# An antibody Fv against a YciI family protein

The target is a YciI family protein from Microbacterium, and the sequence used here may be a single domain of it.

Target sequence: MDFLITAHDADDAIERRREHRPAHLENVRRVARGGHVRSAGAILDAEGQMVGSTLHVTFPSRRDLQAWLDSDPYTVGQVWQTVSVQEIRLANLSDPAPQ

The site lies mainly on two helical stretches of the target, Arg16 to Arg33 and Arg63 to Gly77. Phe59 contributes from a strand, and His36, Pro60 and Gln78 from loops.

Starting heavy-chain and light-chain variable domains: VH: DVQLQESGPSLVKPSQTLSLTCSVTGDSLRFQEWSWIRKFPGNRLEYMGYVFYDGDTFYNPSLKSRISITRDTSKNQYYLDLNSVTTEDTATYYCANLVKGYWGQGTLVTVSA VL: DIVLTQSPATLSVTPGNSVSLSCRASQSVGKLLHWYQQKSHESPRLLIKAANKLMSGIPSRFSGSGSGTDFTLSINSVETEDFGMYFCQQSKGSNLTFGGGTKLEIK

A model of the two together, with the target as the first chain:
């Protein structure tokens, strides 16, 4: 199942995001090696400051995704104030193979 | 409700391998870290390590040559093997999910000749 | 490894009084510092997550504060069920570590 994750940082989280970012990236890379991450990045404000995160992921279920999100250093370290999870269908943008 | 329960021997002889099982009910092992912690006489807690559901592990460097943590996702169980035990390994052993704050009841393992 | 130093080792208190327990980390752990209670013959119970987040079901007389290296667990108006061991634990390092504990006992 494919999901769009949109997370917004707490107002006071700038230093916490910086401090926890190495552990967060390692947690994302761990499931990316298993093929579970389509894309991931920071959400920026008008000044280019990181103020949130977005991830496009694939997991067997919403429950499995939530188990992983609960353990993320940005969840535990209270970088993210809000997290929205929506199931999505990714379009196939590759050219069809000729048959 | 999530429950973790340790099982295994309560007495192990020096130089043997200590083997414990954690049975997890009410939650799946998937996409989570599953840890072992021990408490020595005198109330000192030691983190031993974890297994991630895909088999990836972390071990406390002080135990790295003696410890193995494995899992069986089909049985919803994970395991501790600690090789070449001595009397200094006498402790209460806990399985835990530290992120969610779930702990087993603990099992006392005595290492004695 | 990140060493957590808890003080005092033992704290004697009369029920109804308030107390503060200290945990100091050898290097910054940000907010990744957690507090446990362990009573005799029980498993550790998570009280406070991420320095200051009270777990569901934990009485509001417990609170946590701090960031970086210096952390405090406060118990306002200690009750008789609060006596026991208190541990801090950090989760910033790959090797998680616990403090040596503070024993809270009746004066």
């Amino acid at each position: 199942m494919d999901f769009l994750i949109t997370a917004h940082d707490a107002d006071d989280a700038i230093e916490r995001r910086r401090e926890h970012r190495p552990a967060h990236l390692e947690n994302v890379r761990r499931v990316a090696r298993g093929g579970h991450v389509r894309s991931a990045g920071a959400i920026l404000d008008a000044e280019g400051q990181m103020v949130g995160s977005t991830l496009h992921v694939t997991f067997p279920s919403r429950r499995d995704l939530q188990a992983w999100l609960d353990s993320d250093p940005y969840t535990v370290g209270q970088v993210w104030q809000t997290v929205s999870v929506q199931e999505i269908r990714l379009a196939n943008l590759s050219d069809p193979a000729p048959q | 409700d999530v429950q973790l329960q340790e099982s295994g021997p309560s007495l192990v002889k020096p130089s043997q391998t200590l083997s414990l099982t954690c049975s997890v009910t009410g939650d799946s092992l998937r996409f989570q870290e599953w840890s072992w912690i021990r408490k020595f006489p005198g109330n000192r807690l030691e983190y031993m390590g974890y297994v991630f559901y895909d088999g990836d592990t972390f071990y406390n460097p002080s135990l790295k040559s003696r410890i193995s943590i494995t899992r069986d996702t089909s049985k919803n169980q994970y395991y501790l093997d600690l090789n070449s035990v001595t009397t200094e390994d006498t402790a209460t052993y806990y399985c835990a999910n530290l992120v969610k704050g779930y702990w087993g009841q603990g099992t006392l393992v005595t290492v004695s000749a | 490894d990140i060493v957590l130093t808890q003080s005092p080792a033992t704290l004697s208190v009369t029920p109804g009084n308030s107390v503060s327990l200290s945990c100091r980390a050898s290097q910054s752990v940000g907010k990744l510092l957690h507090w446990y209670q362990q009573k005799s013959h029980e498993s550790p119970r998570l009280l406070i997550k991420a320095a200051n987040k009270l777990m569901s079901g934990i009485p509001s007389r417990f609170s946590g504060s701090g960031s970086g290296t210096d952390f405090t667990l406060s118990i306002n108006s200690v009750e008789t069920e609060d006596f026991g061991m208190y541990f801090c634990q950090q989760s910033k390092g790959s090797n998680l570590t616990f403090g040596g504990g503070t024993k809270l006992e009746i004066k």

Numbering runs sequentially along each chain and follows no antibody scheme. All structures and binding effects described here are computed, and none is measured. Each variant is compared with the working design, the best one so far, which is initially the starting Fv.

## The CDR-H1 and CDR-H3 contacts

We begin with heavy-chain G26E and F31L, both in CDR-H1. The backbone of Gly26 hydrogen-bonds to target Arg63, while Phe31 rests against target His36, Phe59, Pro60 and Asp64. The pair is predicted to impair binding severely, and no reliable complex emerges. Leucine may cover this patch less well than a ring, or the loop may need glycine's flexibility; the effects cannot be separated.

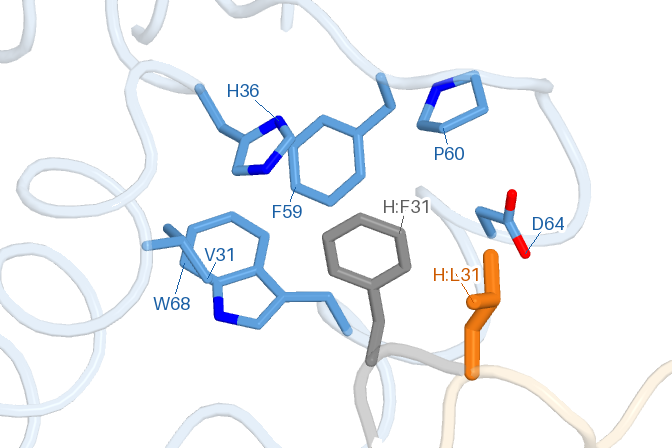
Heavy-chain F31L overlaid on the earlier pose near target His36, Phe59, Pro60 and Asp64, with the old side chain gray, the new one orange and target residues blue. Throughout, dashed lines are the polar contacts of just the one model drawn; only those that persist from model to model count as bonds in the text.

Heavy-chain E33T and V99S come next. Glu33 in CDR-H1 forms a salt bridge with target Arg30, and Val99 in CDR-H3 lies against target Ser71. The result is a large predicted loss, with the binding geometry uncertain. Threonine cannot supply the negative charge and serine offers less packing surface, so either edit could be responsible.

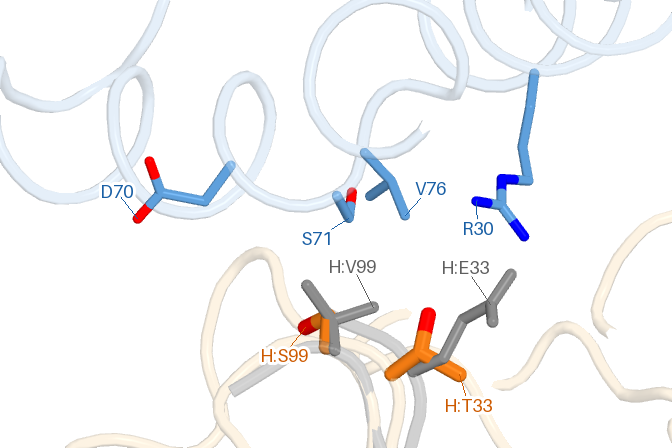
Heavy-chain E33T and V99S overlaid on the earlier pose near target Arg30 and Ser71.

Heavy-chain Q32W replaces a CDR-H1 glutamine that touches target Ala67. This variant is expected to be a far weaker binder, and it cannot be placed on the target with confidence. The bulky indole probably fits poorly where a slim, polar side chain meets the helix.

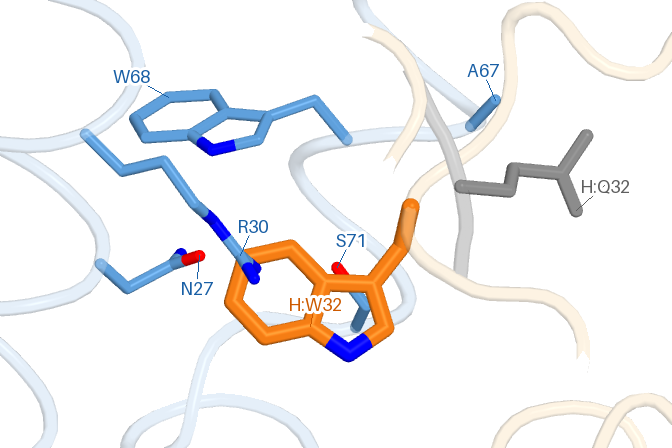
Heavy-chain Q32W overlaid on the earlier pose near target Ala67, Trp68 and Ser71.

## The rim: CDR-L2, CDR-H2 and CDR-L3

Light-chain N52S shortens a CDR-L2 residue that just grazes target Gln78. Predicted binding is essentially unchanged. Serine grazes the same residue, and although light-chain Lys31 loses contact with target Arg16, little seems to depend on this asparagine.

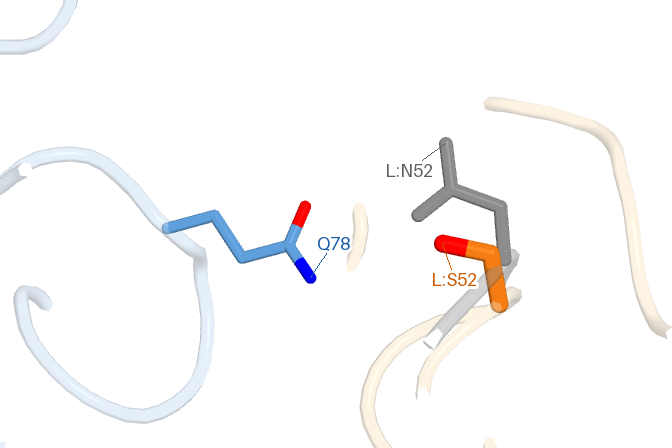
Light-chain N52S beside target Gln78.

In CDR-H2, heavy-chain D56Q neutralizes an aspartate in marginal contact with target Arg30. Again the prediction shows no real change in binding. Gln56 hydrogen-bonds to target Arg33, and heavy-chain Lys100 gains packing and a salt bridge with target Asp70. Exposed polar contacts compete with water, which may explain why these bring no benefit.

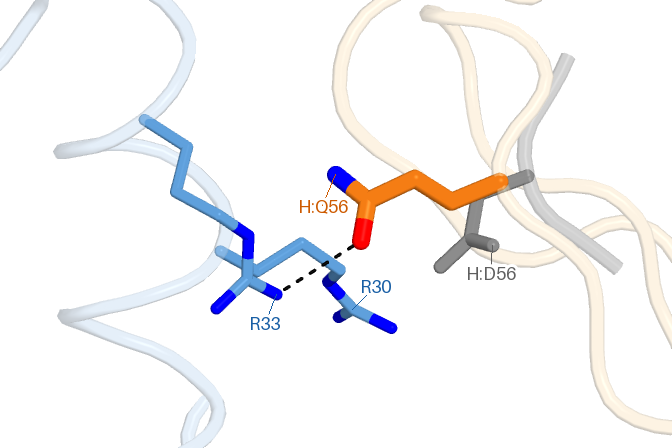
Heavy-chain D56Q with target Arg30 and Arg33.

Light-chain L96K puts a charge at a CDR-L3 position that has no persistent contact with the target. It is predicted to improve binding and enters the working design. Lys96 does not engage the target either. Elsewhere, heavy-chain Lys100 pairs with target Asp70 and the light-chain Ala50 backbone hydrogen-bonds to target Gln78, while heavy-chain Tyr50 loses its hydrogen bond to target Arg30. The effect is probably indirect, and since the same salt bridge appears with D56Q, the contacts do not fully explain it.

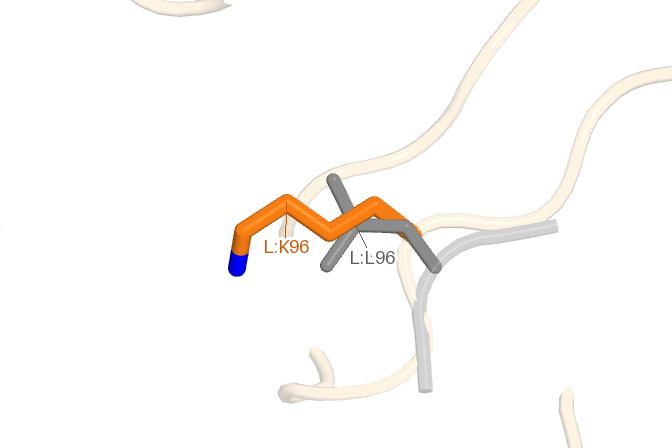
Light-chain L96K, with no target residue close enough to be drawn.

## The heavy chain against target Phe59 to Ser71

Heavy-chain F31D changes only the phenylalanine, which in the working design reaches target Trp68 as well as His36, Phe59, Pro60 and Asp64. The variant is predicted to bind much more weakly, with no dependable placement. A carboxylate is a poor substitute among these rings, and target Asp64 would likely repel it.

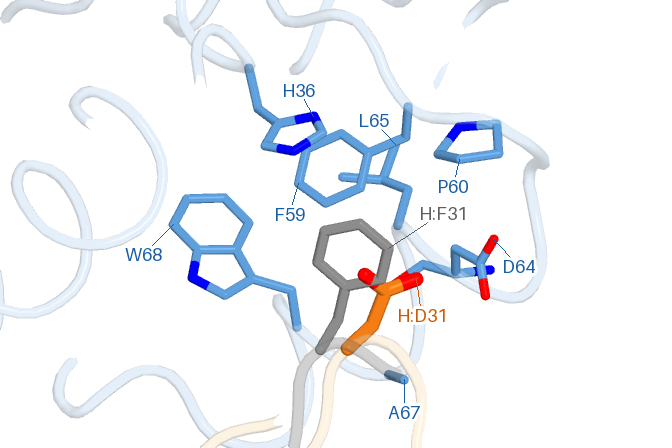
Heavy-chain F31D overlaid on the earlier pose near target His36, Phe59, Pro60, Asp64 and Trp68.

Heavy-chain F31L returns, now with V99I, which enlarges the residue beside target Ser71. A large loss of binding is predicted, and the complex is again poorly defined. Leucine at position 31 is common to this variant and the first, suggesting that hydrophobicity alone cannot replace the ring, though neither isolates the edit.

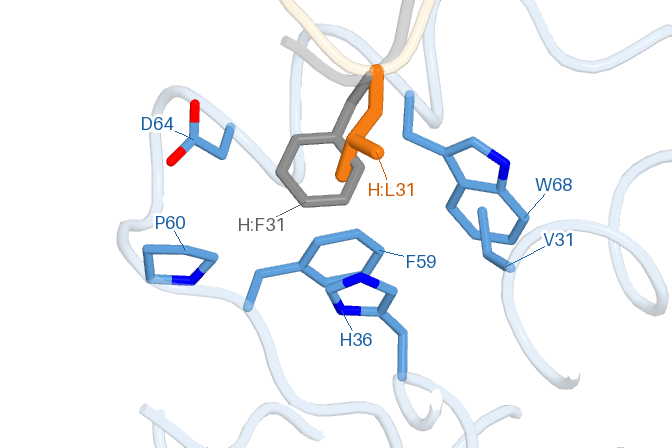
Heavy-chain F31L with target His36, Phe59, Pro60, Asp64 and Trp68.

Heavy-chain Q32L offers target Ala67 a leucine in place of glutamine. This edit is predicted to weaken binding, though less than tryptophan does. Leucine still packs on the alanine, so contact alone seems insufficient. Glutamine's unbranched shape or polar amide may suit this surface better than either hydrophobic replacement.

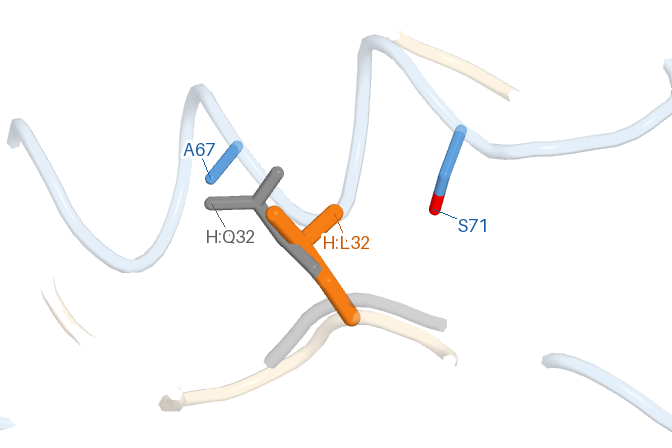
Heavy-chain Q32L beside target Ala67 and Ser71.

Heavy-chain D27R and F31M alter both the CDR-H1 salt bridge to target Arg63 and the ring next to target Phe59. Together they are predicted to impair binding greatly, leaving no trustworthy pose. The first edit would bring two arginines together, and the second trades a rigid ring for a flexible chain. Both are plausible causes.

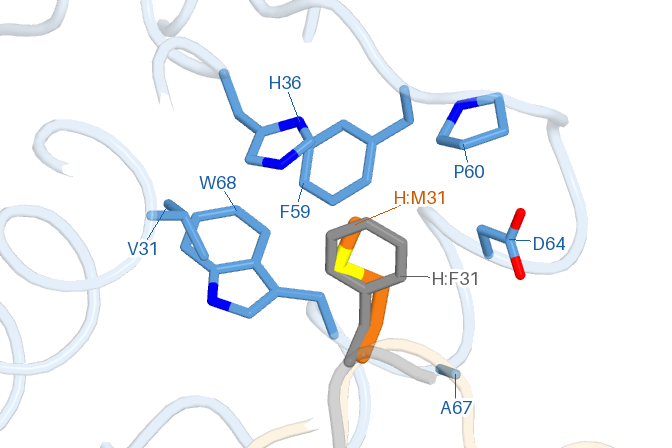
Heavy-chain F31M with target His36, Phe59, Pro60, Asp64 and Trp68.

Heavy-chain V99T swaps a methyl for a hydroxyl beside target Ser71. The variant is predicted to bind about as tightly as the working design. Threonine keeps the contact, probably because it preserves valine's branched shape.

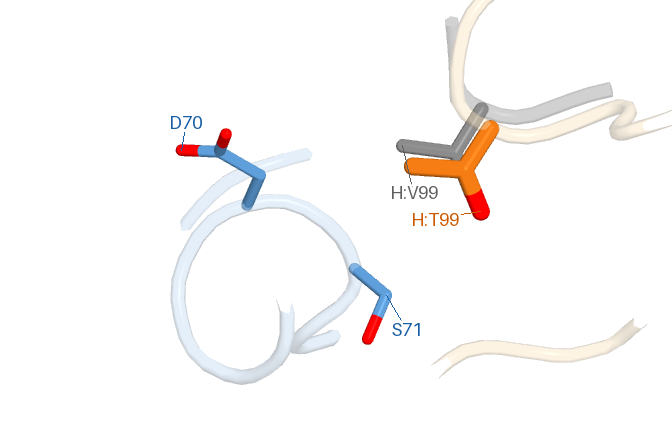
Heavy-chain V99T beside target Asp70 and Ser71.

## Contacts along both target helices

Heavy-chain Y50D in CDR-H2 is paired with light-chain V29I in CDR-L1. The tyrosine only brushes target Arg30, and the valine only brushes target Glu19 and His20. The outcome is a predicted loss. Asp50 makes no lasting contact, while the Ile29 backbone hydrogen-bonds to target Glu19.

The surroundings also rearrange. Heavy-chain Glu33 loses its salt bridge and packing with target Arg30, which pairs with heavy-chain Asp54 instead. Heavy-chain Phe52 leaves target Val31, and heavy-chain Tyr53 moves against target Arg30 and Val31. The new arrangement may be a poorer fit, but neither edit can be singled out.

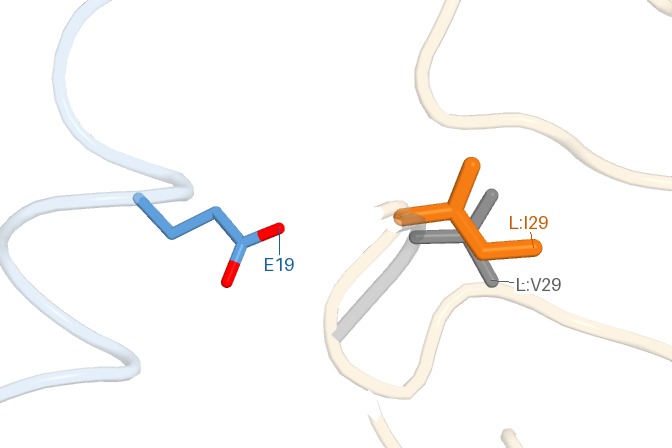
Light-chain V29I beside target Glu19.

Heavy-chain R30N and F31V remove a salt bridge to target Asp64 and shrink the neighboring phenylalanine on its patch of target rings. The variant is expected to be a much weaker binder. Asn30 touches target Ala67. Val31 keeps target Phe59, Asp64 and Trp68, adding a backbone hydrogen bond to the last, but misses His36 and Pro60. Heavy-chain Gln32 and Tyr50 gain hydrogen bonds to the target's Ala67 backbone and Arg30, respectively. These apparently cannot offset the combined loss of charge pairing and ring surface.

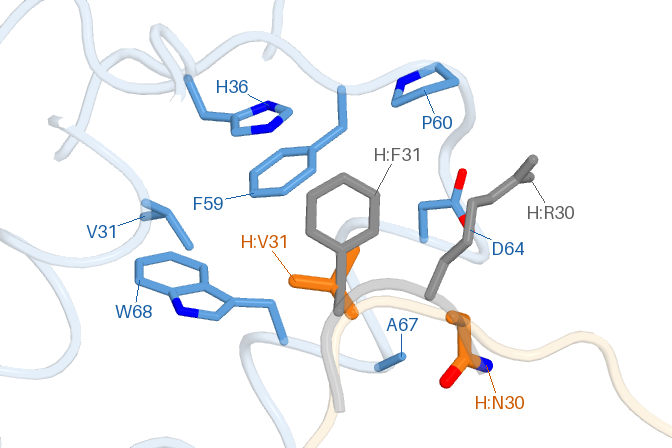
Heavy-chain R30N and F31V with target His36, Phe59, Pro60, Asp64, Ala67 and Trp68.

Heavy-chain V99I now accompanies light-chain N52S. The valine touches target Ser71, and the asparagine at this stage hydrogen-bonds to target Gln78. Predicted binding stays about level. Ile99 reaches both target Asp70 and Ser71, and heavy-chain Gln32 bonds to the target Ala67 backbone, while light-chain positions 50 and 52 lose their bonds to target Gln78. Isoleucine thus seems tolerated, pointing toward F31L as the cause of the predicted loss in their earlier pairing.

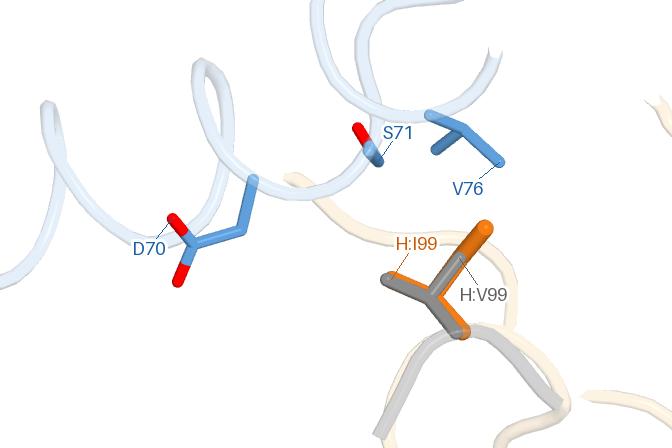
Heavy-chain V99I with target Asp70, Ser71 and Val76.

## CDR-L1, CDR-L3 and the heavy-chain loops

Light-chain K31V replaces a CDR-L1 lysine lying against target Arg16 and Gly77. It is predicted to strengthen binding and joins L96K in the working design. Valine keeps both contacts, and its backbone gains a hydrogen bond to target His20. Heavy-chain Gln32 also bonds to the target Ala67 backbone, while light-chain Ala50 releases target Gln78. Removing a positive charge beside an arginine likely relieves repulsion while preserving the packing.

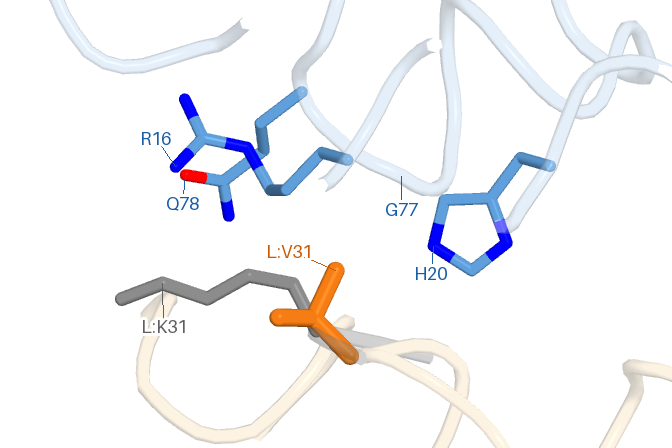
Light-chain K31V with target Arg16, His20, Gly77 and Gln78.

Light-chain S94K lengthens a CDR-L3 residue with no regular target partner. It makes no appreciable difference to predicted binding. The lysine only skims target Glu26, probably too loosely for the opposite charges to help much, and heavy-chain Gln32 loses its bond to the target Ala67 backbone.

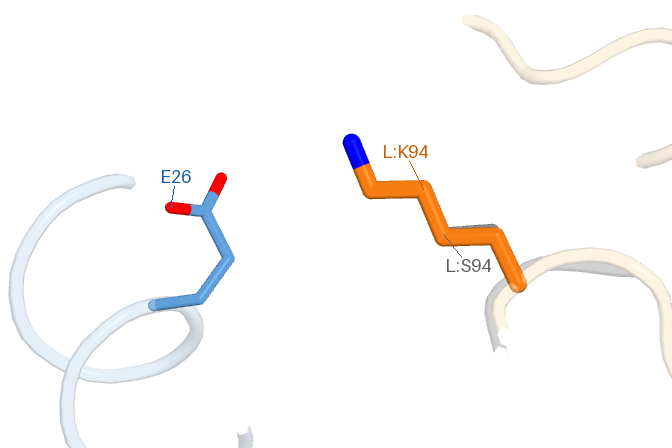
Light-chain S94K near target Glu26.

Heavy-chain K100D and light-chain G30L change the CDR-H3 lysine paired with target Asp70 and the CDR-L1 glycine whose backbone bonds to target Glu19. This variant is predicted to bind more weakly. Asp100 now sits close to the like-charged target Asp70. Leu30 packs on target Glu19 and His20, but light-chain Ser28 loses its bond to target Glu19, and light-chain Val31 loses target Arg16 and His20. Charge repulsion and a displaced loop could both contribute.

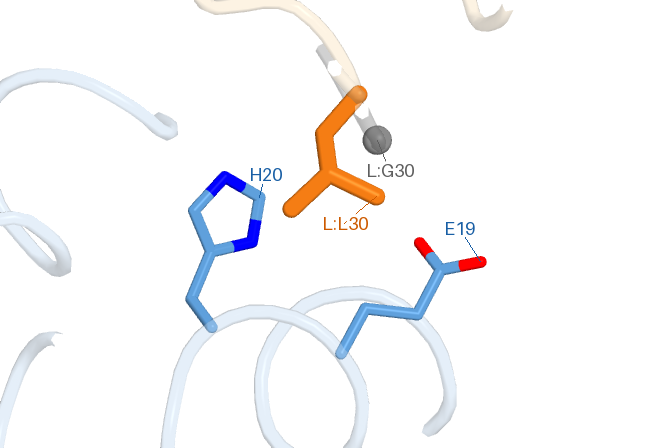
Light-chain G30L beside target Glu19 and His20.

Heavy-chain G55E in CDR-H2 is combined with light-chain S94K; neither original residue holds a consistent target contact. The result is a predicted gain, and both edits are kept. Glu55 makes no steady contact, and Lys94 again skims target Glu26. In the heavy chain, Arg30 stops packing on target Asp64, Phe31 leaves target Trp68, and Gln32 loses its bond to the target Ala67 backbone.

These contacts do not explain the gain. Because S94K alone is neutral, G55E or the combination is the likely source, perhaps through longer-range attraction to target Arg30 and Arg33.

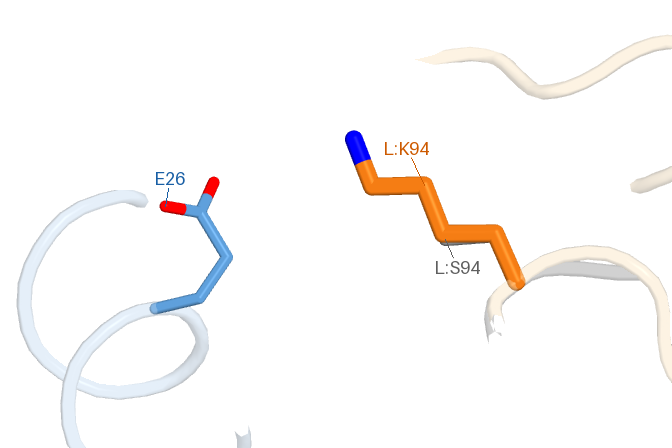
Light-chain S94K with target Glu26.

## What this target asks of a binder

The best design carries heavy-chain G55E and light-chain K31V, S94K and L96K. It is predicted to bind far more tightly than the starting Fv, with a confidently modelled interface.

Final sequences: VH: DVQLQESGPSLVKPSQTLSLTCSVTGDSLRFQEWSWIRKFPGNRLEYMGYVFYDEDTFYNPSLKSRISITRDTSKNQYYLDLNSVTTEDTATYYCANLVKGYWGQGTLVTVSA VL: DIVLTQSPATLSVTPGNSVSLSCRASQSVGVLLHWYQQKSHESPRLLIKAANKLMSGIPSRFSGSGSGTDFTLSINSVETEDFGMYFCQQSKGKNKTFGGGTKLEIK

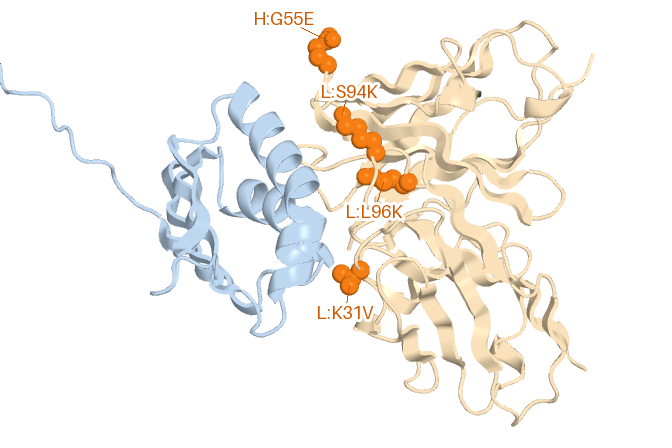
The whole final complex, with the target pale blue, the binder pale orange and side chains that differ from the start as orange spheres.

The predictions favor keeping heavy-chain CDR-H1 intact. Position 31 wants its aromatic ring against target His36, Phe59, Pro60 and Asp64, and position 32 prefers glutamine to leucine or tryptophan beside target Ala67. Heavy-chain Arg30 and Glu33 complement target Asp64 and Arg30, respectively, and seem worth keeping, although they are only edited alongside other residues. Heavy-chain position 99 accepts the branched side chains of valine, threonine and isoleucine.

On the light chain, the predictions favor a compact, uncharged valine at position 31 beside target Arg16, with Ser28 and Lys92 engaging target Glu19 and Leu32 covering target His20 and Val76. They also favor light-chain Lys96 and the pairing of heavy-chain Glu55 with light-chain Lys94, for less clear reasons. The changes to avoid are removing the heavy-chain Phe31 ring, adding hydrophobic bulk at heavy-chain position 32 and, more tentatively, placing like charges beside target Arg16, Arg63, Asp64 or Asp70.